# A nanobody against a peptidyl-prolyl cis-trans isomerase

The surface this nanobody covers is a short helix and the loops around it, a patch that mixes prolines and phenylalanines with charged side chains. The target is a peptidyl-prolyl cis-trans isomerase, an enzyme that speeds rotation about the peptide bond preceding proline.

Target sequence: MTMTATLHTSKGDIKINLFPDQAPKTVANFAGLAEGTIEWTDPKTREKSSESLYAGTVFHRVIDGFMIQGGDPLGTGTGGPGFKFADEFHPELSFDRPYLLAMANSGPSTNGSQFFVTTAATTWLNFKHTIFGEVADQESRDVVDAIGTTKVGPGDRPAEPITINSVTITRD

Starting nanobody: QVQLQESGGGLVQAGGSLRLSCAASGSVSSKTFMGWYRQAPGKQREFVAISRSETPLYAGSVKGRFTISRDNAKNTVYLQMNSLEPEDTAVYYCNVWNFEKEYWGQGTQVTVSA

Computed backbone of the complex, before any changes:
């Protein structure tokens, strides 16, 4: 099965090849939150939602030379979907190259909705974060780099908001 | 607590079909992922199929040959395996994930002879 996510951001589209064979639960969770097919608890309202979690979220933490991070419905780095799930490490996937899509967490098996896209090899993260995709083409890598070099303020937050307007999941 | 019982494994010739079943004891919501993994001798456990109420996800090696289906009233997930190949020989494990806890069955052996 071929699965692709397109992040439609305020800086352009980021097309990402997902890894459903290697991280099936993580891919299913990400796609379901993107498409609104997974119920989650909105941390702003404390109510259940089946809307797209990622639509209207921001890249809230950007570190030049490292990664860009988003996917928090609260927009601060402290929120998530109201549930956590297990890591899905695969022995053939490592942070040996840039432009990998991986889950942010707060320790083992604390995956929720937050994710990051690397802009460097980050091998110290091996077997600490689930890798579940990679940026598909050069145009998309250029958009990631444009986000990754944006001016930031305190907490590595972009000085001008960079939004994910919507996420499209393509299945072939 | 969820307990899982697989059935339907066995010996089949290449090109044949088998249907695996996994019954879950206890309460399992329609939002819970239920699925199948397999492990061949000397290999790591690998993903086969996962189902929820919407779109199933299949491993590339089984897409088009295997179909996962689910009966929520019976808390049972099925794996219809068609066009079986010797490479499909493995122990097949039922897996349930409810966003906090993962449950595994004991496994059922599938052997595909040439």
């Amino acid at each position: 099965m071929t699965m692709t996510a397109t992040l439609h951001t305020s800086k352009g589209d980021i097309k990402i090849n997902l890894f459903p064979d290697q991280a099936p639960k993580t891919v299913a969770n990400f796609a379901g939150l993107a498409e609104g097919t997974i119920e989650w608890t909105d941390p702003k309202t404390r109510e259940k939602s089946s809307e797209s979690l990622y639509a209207g979220t921001v890249f809230h933490r950007v570190i030049d030379g490292f990664m860009i991070q988003g996917g928090d419905p609260l927009g601060t780095g402290t929120g998530g979907p109201g549930f956590k799930f297990a890591d899905e490490f695969h022995p053939e996937l490592s942070f040996d190259r840039p432009y990998l899509l991986a889950m942010a967490n707060s320790g083992p098996s604390t995956n929720g909705s937050q994710f990051f896209v690397t802009t460097a090899a980050t091998t110290w993260l091996n077997f600490k974060h689930t890798i579940f995709g990679e940026v598909a083409d050069q145009e998309s890598r250029d958009v990631v780099d444009a986000i990754g070099t944006t001016k930031v303020g305190p907490g590595d937050r972009p000085a001008e908001p960079i939004t994910i307007n919507s996420v499209t999941i393509t299945r072939d | 607590q969820v307990q899982l019982q697989e059935s339907g494994g066995g010996l089949v010739q290449a090109g044949g079909s088998l249907r695996l079943s996994c019954a879950a004891s206890g309460s399992v919501s329609s939002k819970t992922f239920m699925g199948w993994y397999r492990q061949a001798p000397g290999k790591q456990r690998e993903f086969v199929a996962i189902s929820r109420s919407e779109t199933p996800l299949y491993a590339g090696s089984v897409k088009g040959r295997f179909t996962i289906s689910r009966d929520n009233a019976k808390n049972t997930v099925y794996l219809q395996m068609n066009s079986l190949e010797p490479e499909d020989t493995a122990v097949y494990y039922c897996n349930v994930w409810n966003f906090e806890k993962e449950y595994w069955g004991q496994g059922t052996q599938v052997t595909v002879s040439a």

Numbering is sequential along each chain, with no antibody scheme. All structures and binding outcomes here are computed predictions, not measurements.

At the start, the binder's F47, I50 and L57 lie against the target around P24 and K25, where the helix begins, while CDR3 reaches across to the target's F83 and F85. Each round mutates the best design so far and is compared with it.

## Round 1: F33→N and L57→F

Predicted binding with F33→N and L57→F is far weaker than for the starting design. Originally, F33 in CDR1 rests on the target's A28, and L57 in CDR2 covers the target's M1, P20 and P24. The variant has no reliable docking position, so we cannot read its contacts or divide the loss between the mutations.

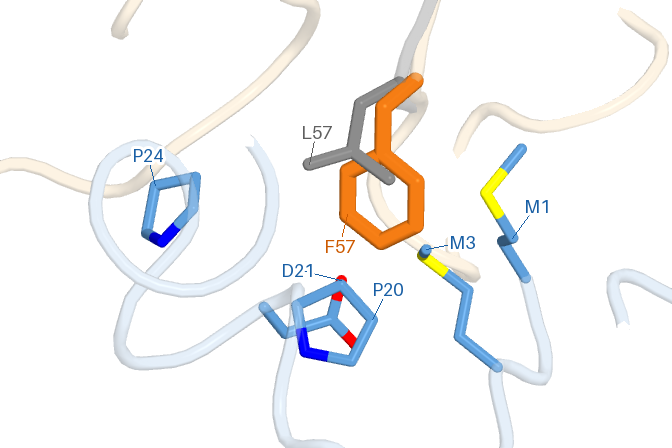
L57→F laid onto the earlier pose near the target's M1, P20 and P24, with the old side chain gray, the new one orange and target residues blue. Here and below, any dashes link polar atoms that lie close in one sampled model; a bond that most other predictions lack is treated as absent in the text.

## Round 2: L57→V

For this binder, L57→V is predicted to hinder binding. Valine is shorter and branches next to the backbone, so it may fit the target's P20 and P24 less well. That is only a guess, since this complex is also too uncertain to interpret.

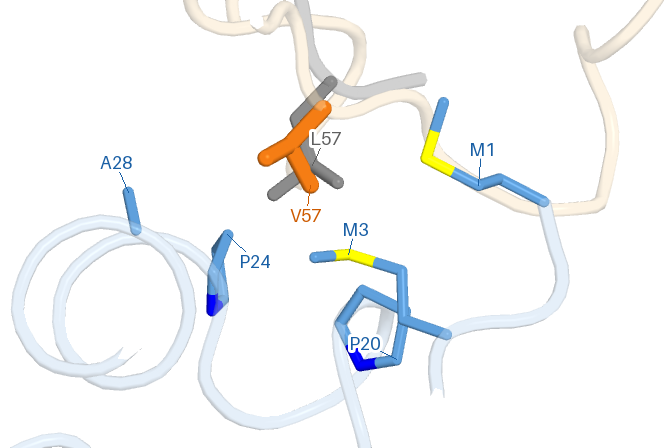
L57→V beside the target's M1, P20 and P24.

## Round 3: T55→V and W97→D

With T55→V and W97→D, the binder's modelled hold on the target is far stronger, and both mutations are carried forward. In CDR3, W97 lay against the target's K25 and F85; aspartate instead forms a salt bridge with K25. The binder's F33 also trades the target's A28 for F85. Position 55, in CDR2, only grazes the target's R171 before and after. The new charge pair is the likelier cause, though the mutations are not separated.

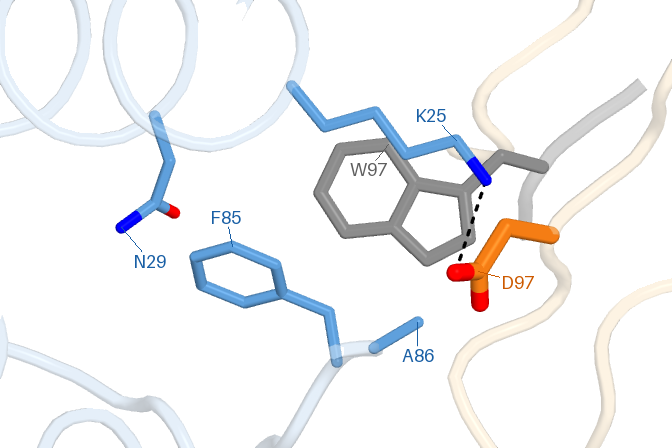
W97→D among the target's K25, N29, F85 and A86.

## Round 4: S53→G

Once S53→G is introduced, the computed interaction stays about the same, and the mutation is not kept. This CDR2 serine only brushes the target's T37, and glycine makes no lasting contact, so there seems little to lose. The binder's F99 picks up the target's F85 without evident benefit.

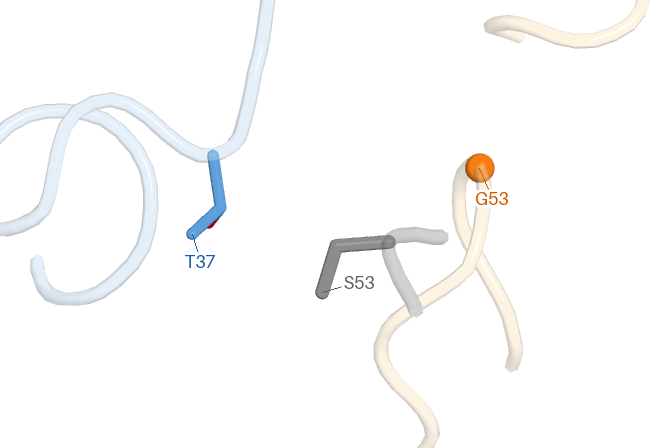
S53→G near the target's T37.

## Round 5: D97→Y

Predicted binding for D97→Y is far below that of the best design so far. Tyrosine lies against the target's K25, F85 and A86 and hydrogen-bonds to the A86 backbone, while the binder's Y37 gains a hydrogen bond to K25. But the salt bridge is gone. Taken with the original tryptophan, this suggests that a negative charge beside the lysine is worth more than aromatic packing.

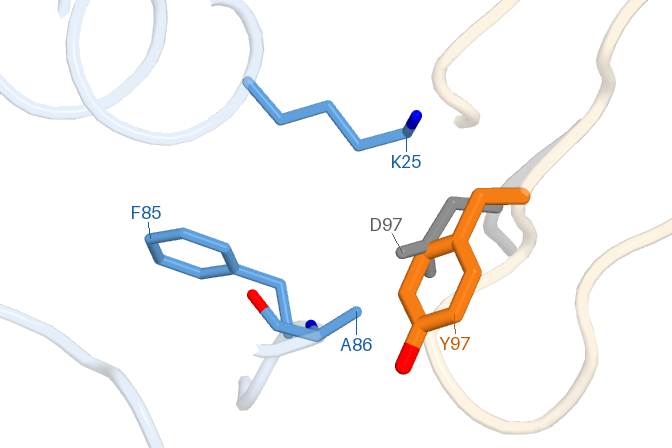
D97→Y with the target's K25, F85 and A86.

## Round 6: N95→Y

N95→Y is expected to hinder binding, so asparagine stays. The binder's N95, at the base of CDR3, hydrogen-bonds to the target's K25. Tyrosine does so too and adds packing, so the contacts do not explain the loss. Perhaps a ring is awkward among the side chains already gathered around the lysine.

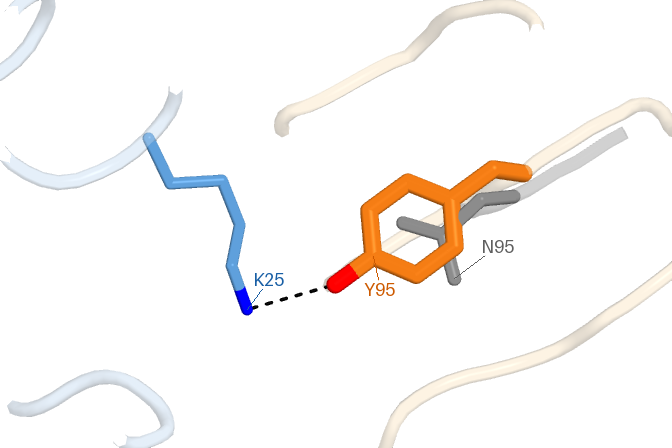
N95→Y beside the target's K25.

## Round 7: K31→N and R52→G

With K31→N and R52→G, the predicted hold is essentially unchanged, and neither is kept. In CDR1, K31 gives up its salt bridge to the target's E39; in CDR2, removing the arginine loses contact with the target's I38. The binder's F33 and L57 shift toward the target's A28, leaving F85 and P20 respectively. Either the lost contacts matter little or the rearrangement compensates.

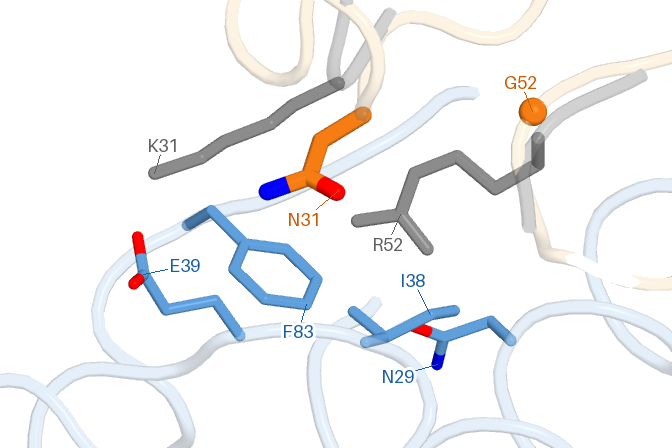
R52→G and K31→N near the target's N29, I38, E39 and F83.

## Round 8: I50→N and L57→F

Once I50→N and L57→F are introduced, the modelled interaction weakens sharply, and both are dropped. I50, in CDR2, sits against the target's P24 and K25, which asparagine scarcely reaches. F57 keeps the target's P20 and P24 and spreads onto M3, V27 and A28, while the binder's K31 and R52 lose packing on E39 and I38. Lost nonpolar cover at 50 and crowding at 57 are both plausible causes.

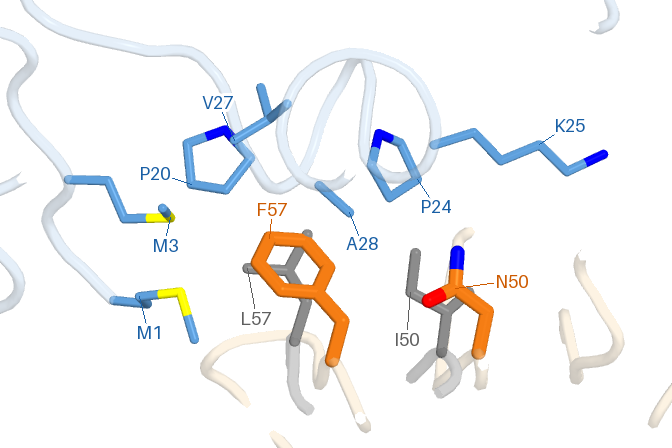
L57→F and I50→N around the target's M3, P20, P24, K25 and A28.

## Round 9: Y58→R

Predicted binding for Y58→R is lower than for the best design so far, which stands. The CDR2 tyrosine only skims the target's M1 and D21. Arginine stays at the fringe of D21, forming no salt bridge. Such faint contacts do not account for the loss.

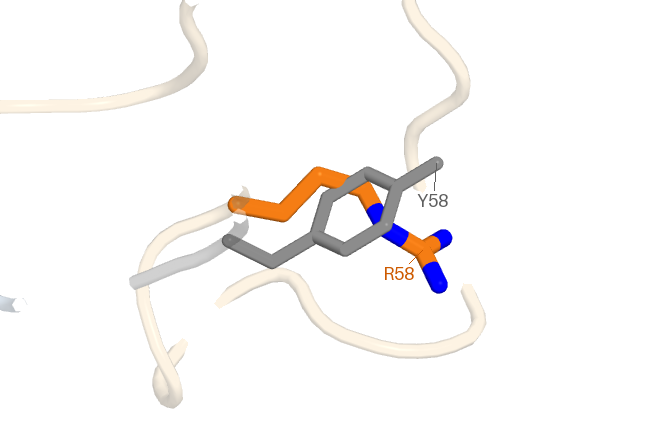
Y58→R, with no target residue close enough to be drawn.

## Round 10: Y58→D and A59→L

Together, Y58→D and A59→L are predicted to hinder binding severely and are discarded. Position 58 remains peripheral, but 59, which only brushed the target's D21, now presses on M3, P24, V27 and A28. The binder's L57 leaves the target's P20 and P24, and its G60 loses a backbone hydrogen bond to D21. The new leucine seems to displace existing contacts, though the aspartate may also contribute.

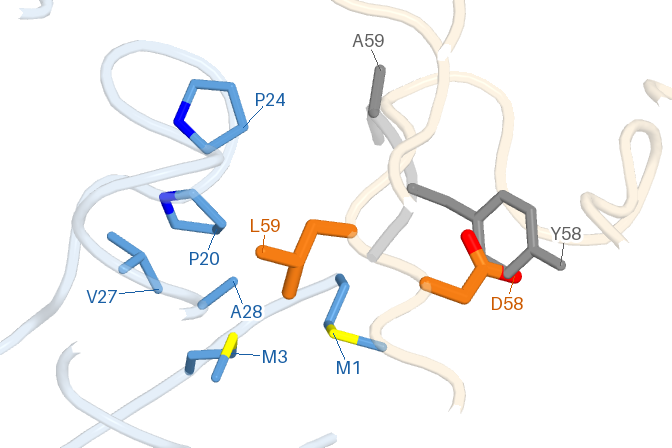
A59→L and Y58→D near the target's M3, P24, V27 and A28, with the old binder laid onto the new pose.

## Round 11: V55→L

In the V55→L variant, the computed hold on the target is stronger, making this the best design so far. Valine hardly reached the target's R171, whereas leucine settles against T37. The binder's F99 also gains the target's F85, while K31 loses packing on E39. The longer side chain probably bridges a gap at the rim of the interface.

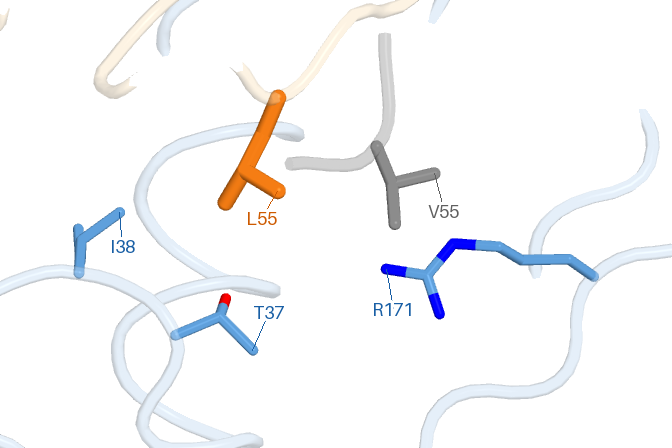
V55→L with the target's T37, I38 and R171.

## Round 12: R52→E and N95→I

Once R52→E and N95→I are introduced, the predicted interaction weakens greatly, and neither is kept. By now the binder's R52 hydrogen-bonds to the target's N29 and leans on F83; glutamate lies against I38 instead. Isoleucine at 95 cannot hydrogen-bond to the target's K25. The binder also loses the K31 salt bridge to E39 and the I50 contact with P24. Glycine was tolerated at 52 in round 7, so I suspect the added negative charge or the lost lysine partner, without being able to choose.

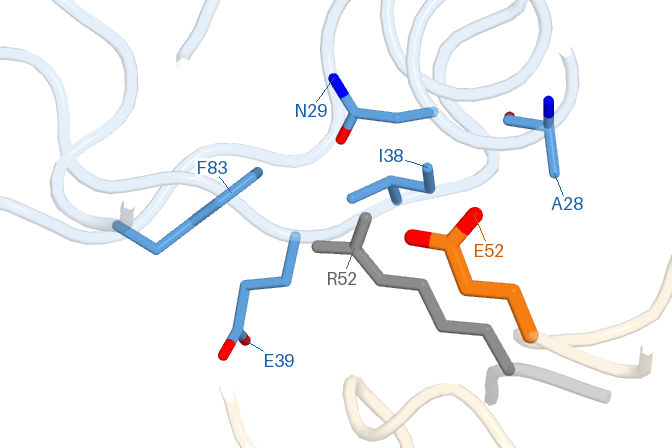
R52→E near the target's N29, I38, E39 and F83.

## Round 13: L57→N

Predicted binding for L57→N is about level with the best design so far, and leucine stays. Asparagine leaves the target's P20 and P24 and only grazes A28, while the binder's D97 shifts its packing from K25 to F85. Covering the prolines from 57 therefore seems dispensable here. Valine's earlier loss may reflect its shape or the different background rather than missing contact.

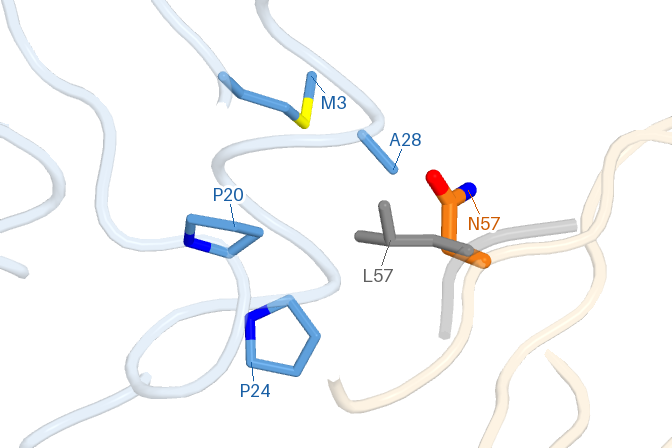
L57→N beside the target's P20, P24 and A28.

## Round 14: L57→F and E102→D

For this binder, L57→F with E102→D is expected to hinder binding, and the pair is dropped. F57 again spreads onto the target's M3, V27 and A28. In CDR3, E102 forms a salt bridge with the target's K25 and rests on A86; aspartate, one methylene shorter, scarcely reaches either. Reach may matter as well as charge, but F57 confounds the comparison: every variant carrying it fares worse, always with a second mutation.

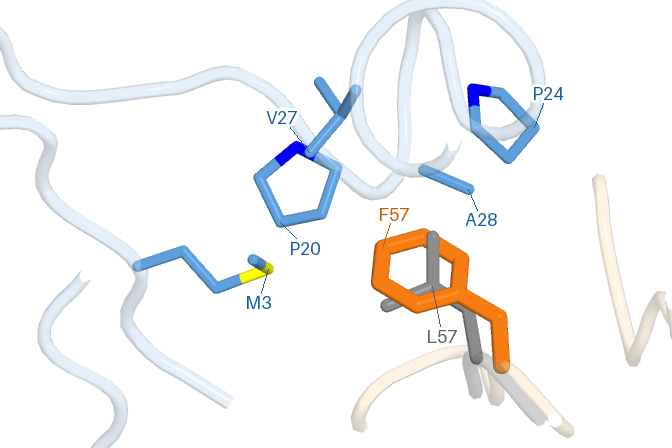
L57→F against the target's M3, P20, P24, V27 and A28.

## Round 15: F99→L

With F99→L, the modelled hold is about the same, and phenylalanine is retained. The CDR3 ring contacts the target's F83 and F85, while leucine keeps only F83. However, the backbones of the binder's L99 and E100 now hydrogen-bond to the backbone of the target's K84, and D97 touches F85. These gains may offset the lost ring.

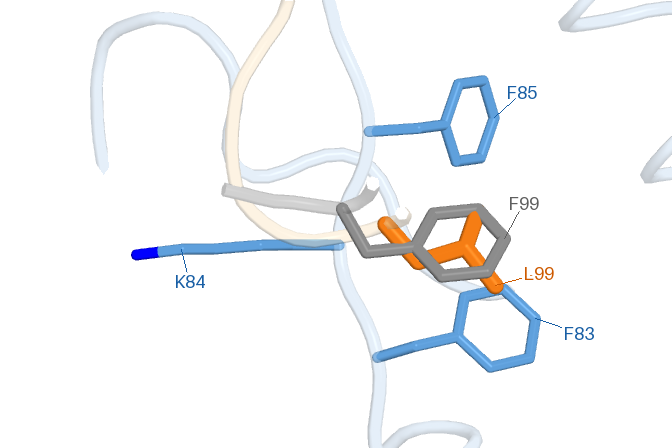
F99→L along the target's F83, K84 and F85.

## Round 16: F33→H

Once F33→H is introduced, the predicted interaction weakens sharply, so phenylalanine stays. The binder's F33 lies against the target's K25 and F85. The smaller, more polar histidine only skims K25, and the binder's D97 loses its hydrogen bond to the target's A86 backbone. The phenyl ring probably both covers nonpolar surface and helps seat the aspartate.

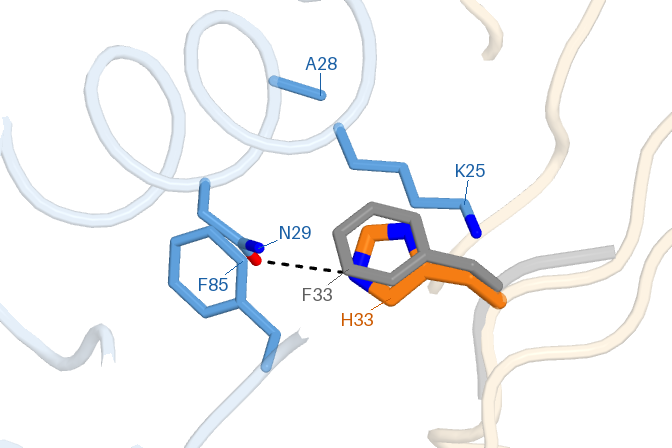
F33→H among the target's K25, A28, N29 and F85.

## The final design and what the target wants

The best design overall comes from round 11. It differs from the start by T55→L and W97→D, has a confidently modelled interface, and is predicted to bind far better.

Final nanobody: QVQLQESGGGLVQAGGSLRLSCAASGSVSSKTFMGWYRQAPGKQREFVAISRSELPLYAGSVKGRFTISRDNAKNTVYLQMNSLEPEDTAVYYCNVDNFEKEYWGQGTQVTVSA

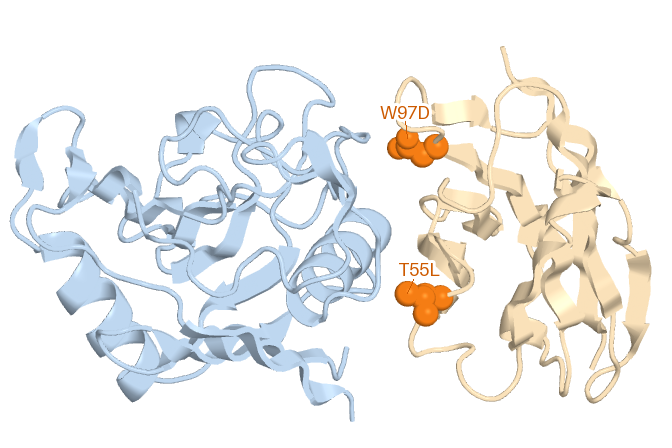
The whole final complex, with the target pale blue, the binder pale orange and the side chains that differ from the start as orange spheres.

Above all, the predictions favor surrounding the target's K25 with suitable partners. The binder supplies salt bridges from D97 and E102, a hydrogen bond from N95, and nonpolar cover from F33 and I50. Single mutations support aspartate at 97, phenylalanine at 33 and asparagine at 95; the evidence for I50 and E102 comes only from paired changes.

At the rim, they favor leucine over valine at binder position 55, where it reaches the target's T37. They tolerate glycine at 53, asparagine at 57, leucine at 99, and the loss of K31 and R52 together.

They disfavor aromatic rings at binder positions 95 and 97, polar replacements for F33, valine at 57 and charged replacements for Y58. Bulky additions at 57 or 59 are also suspect, though never tested alone. Extra packing repeatedly accompanies weaker predicted binding, so first secure charge and fit around the target's K25.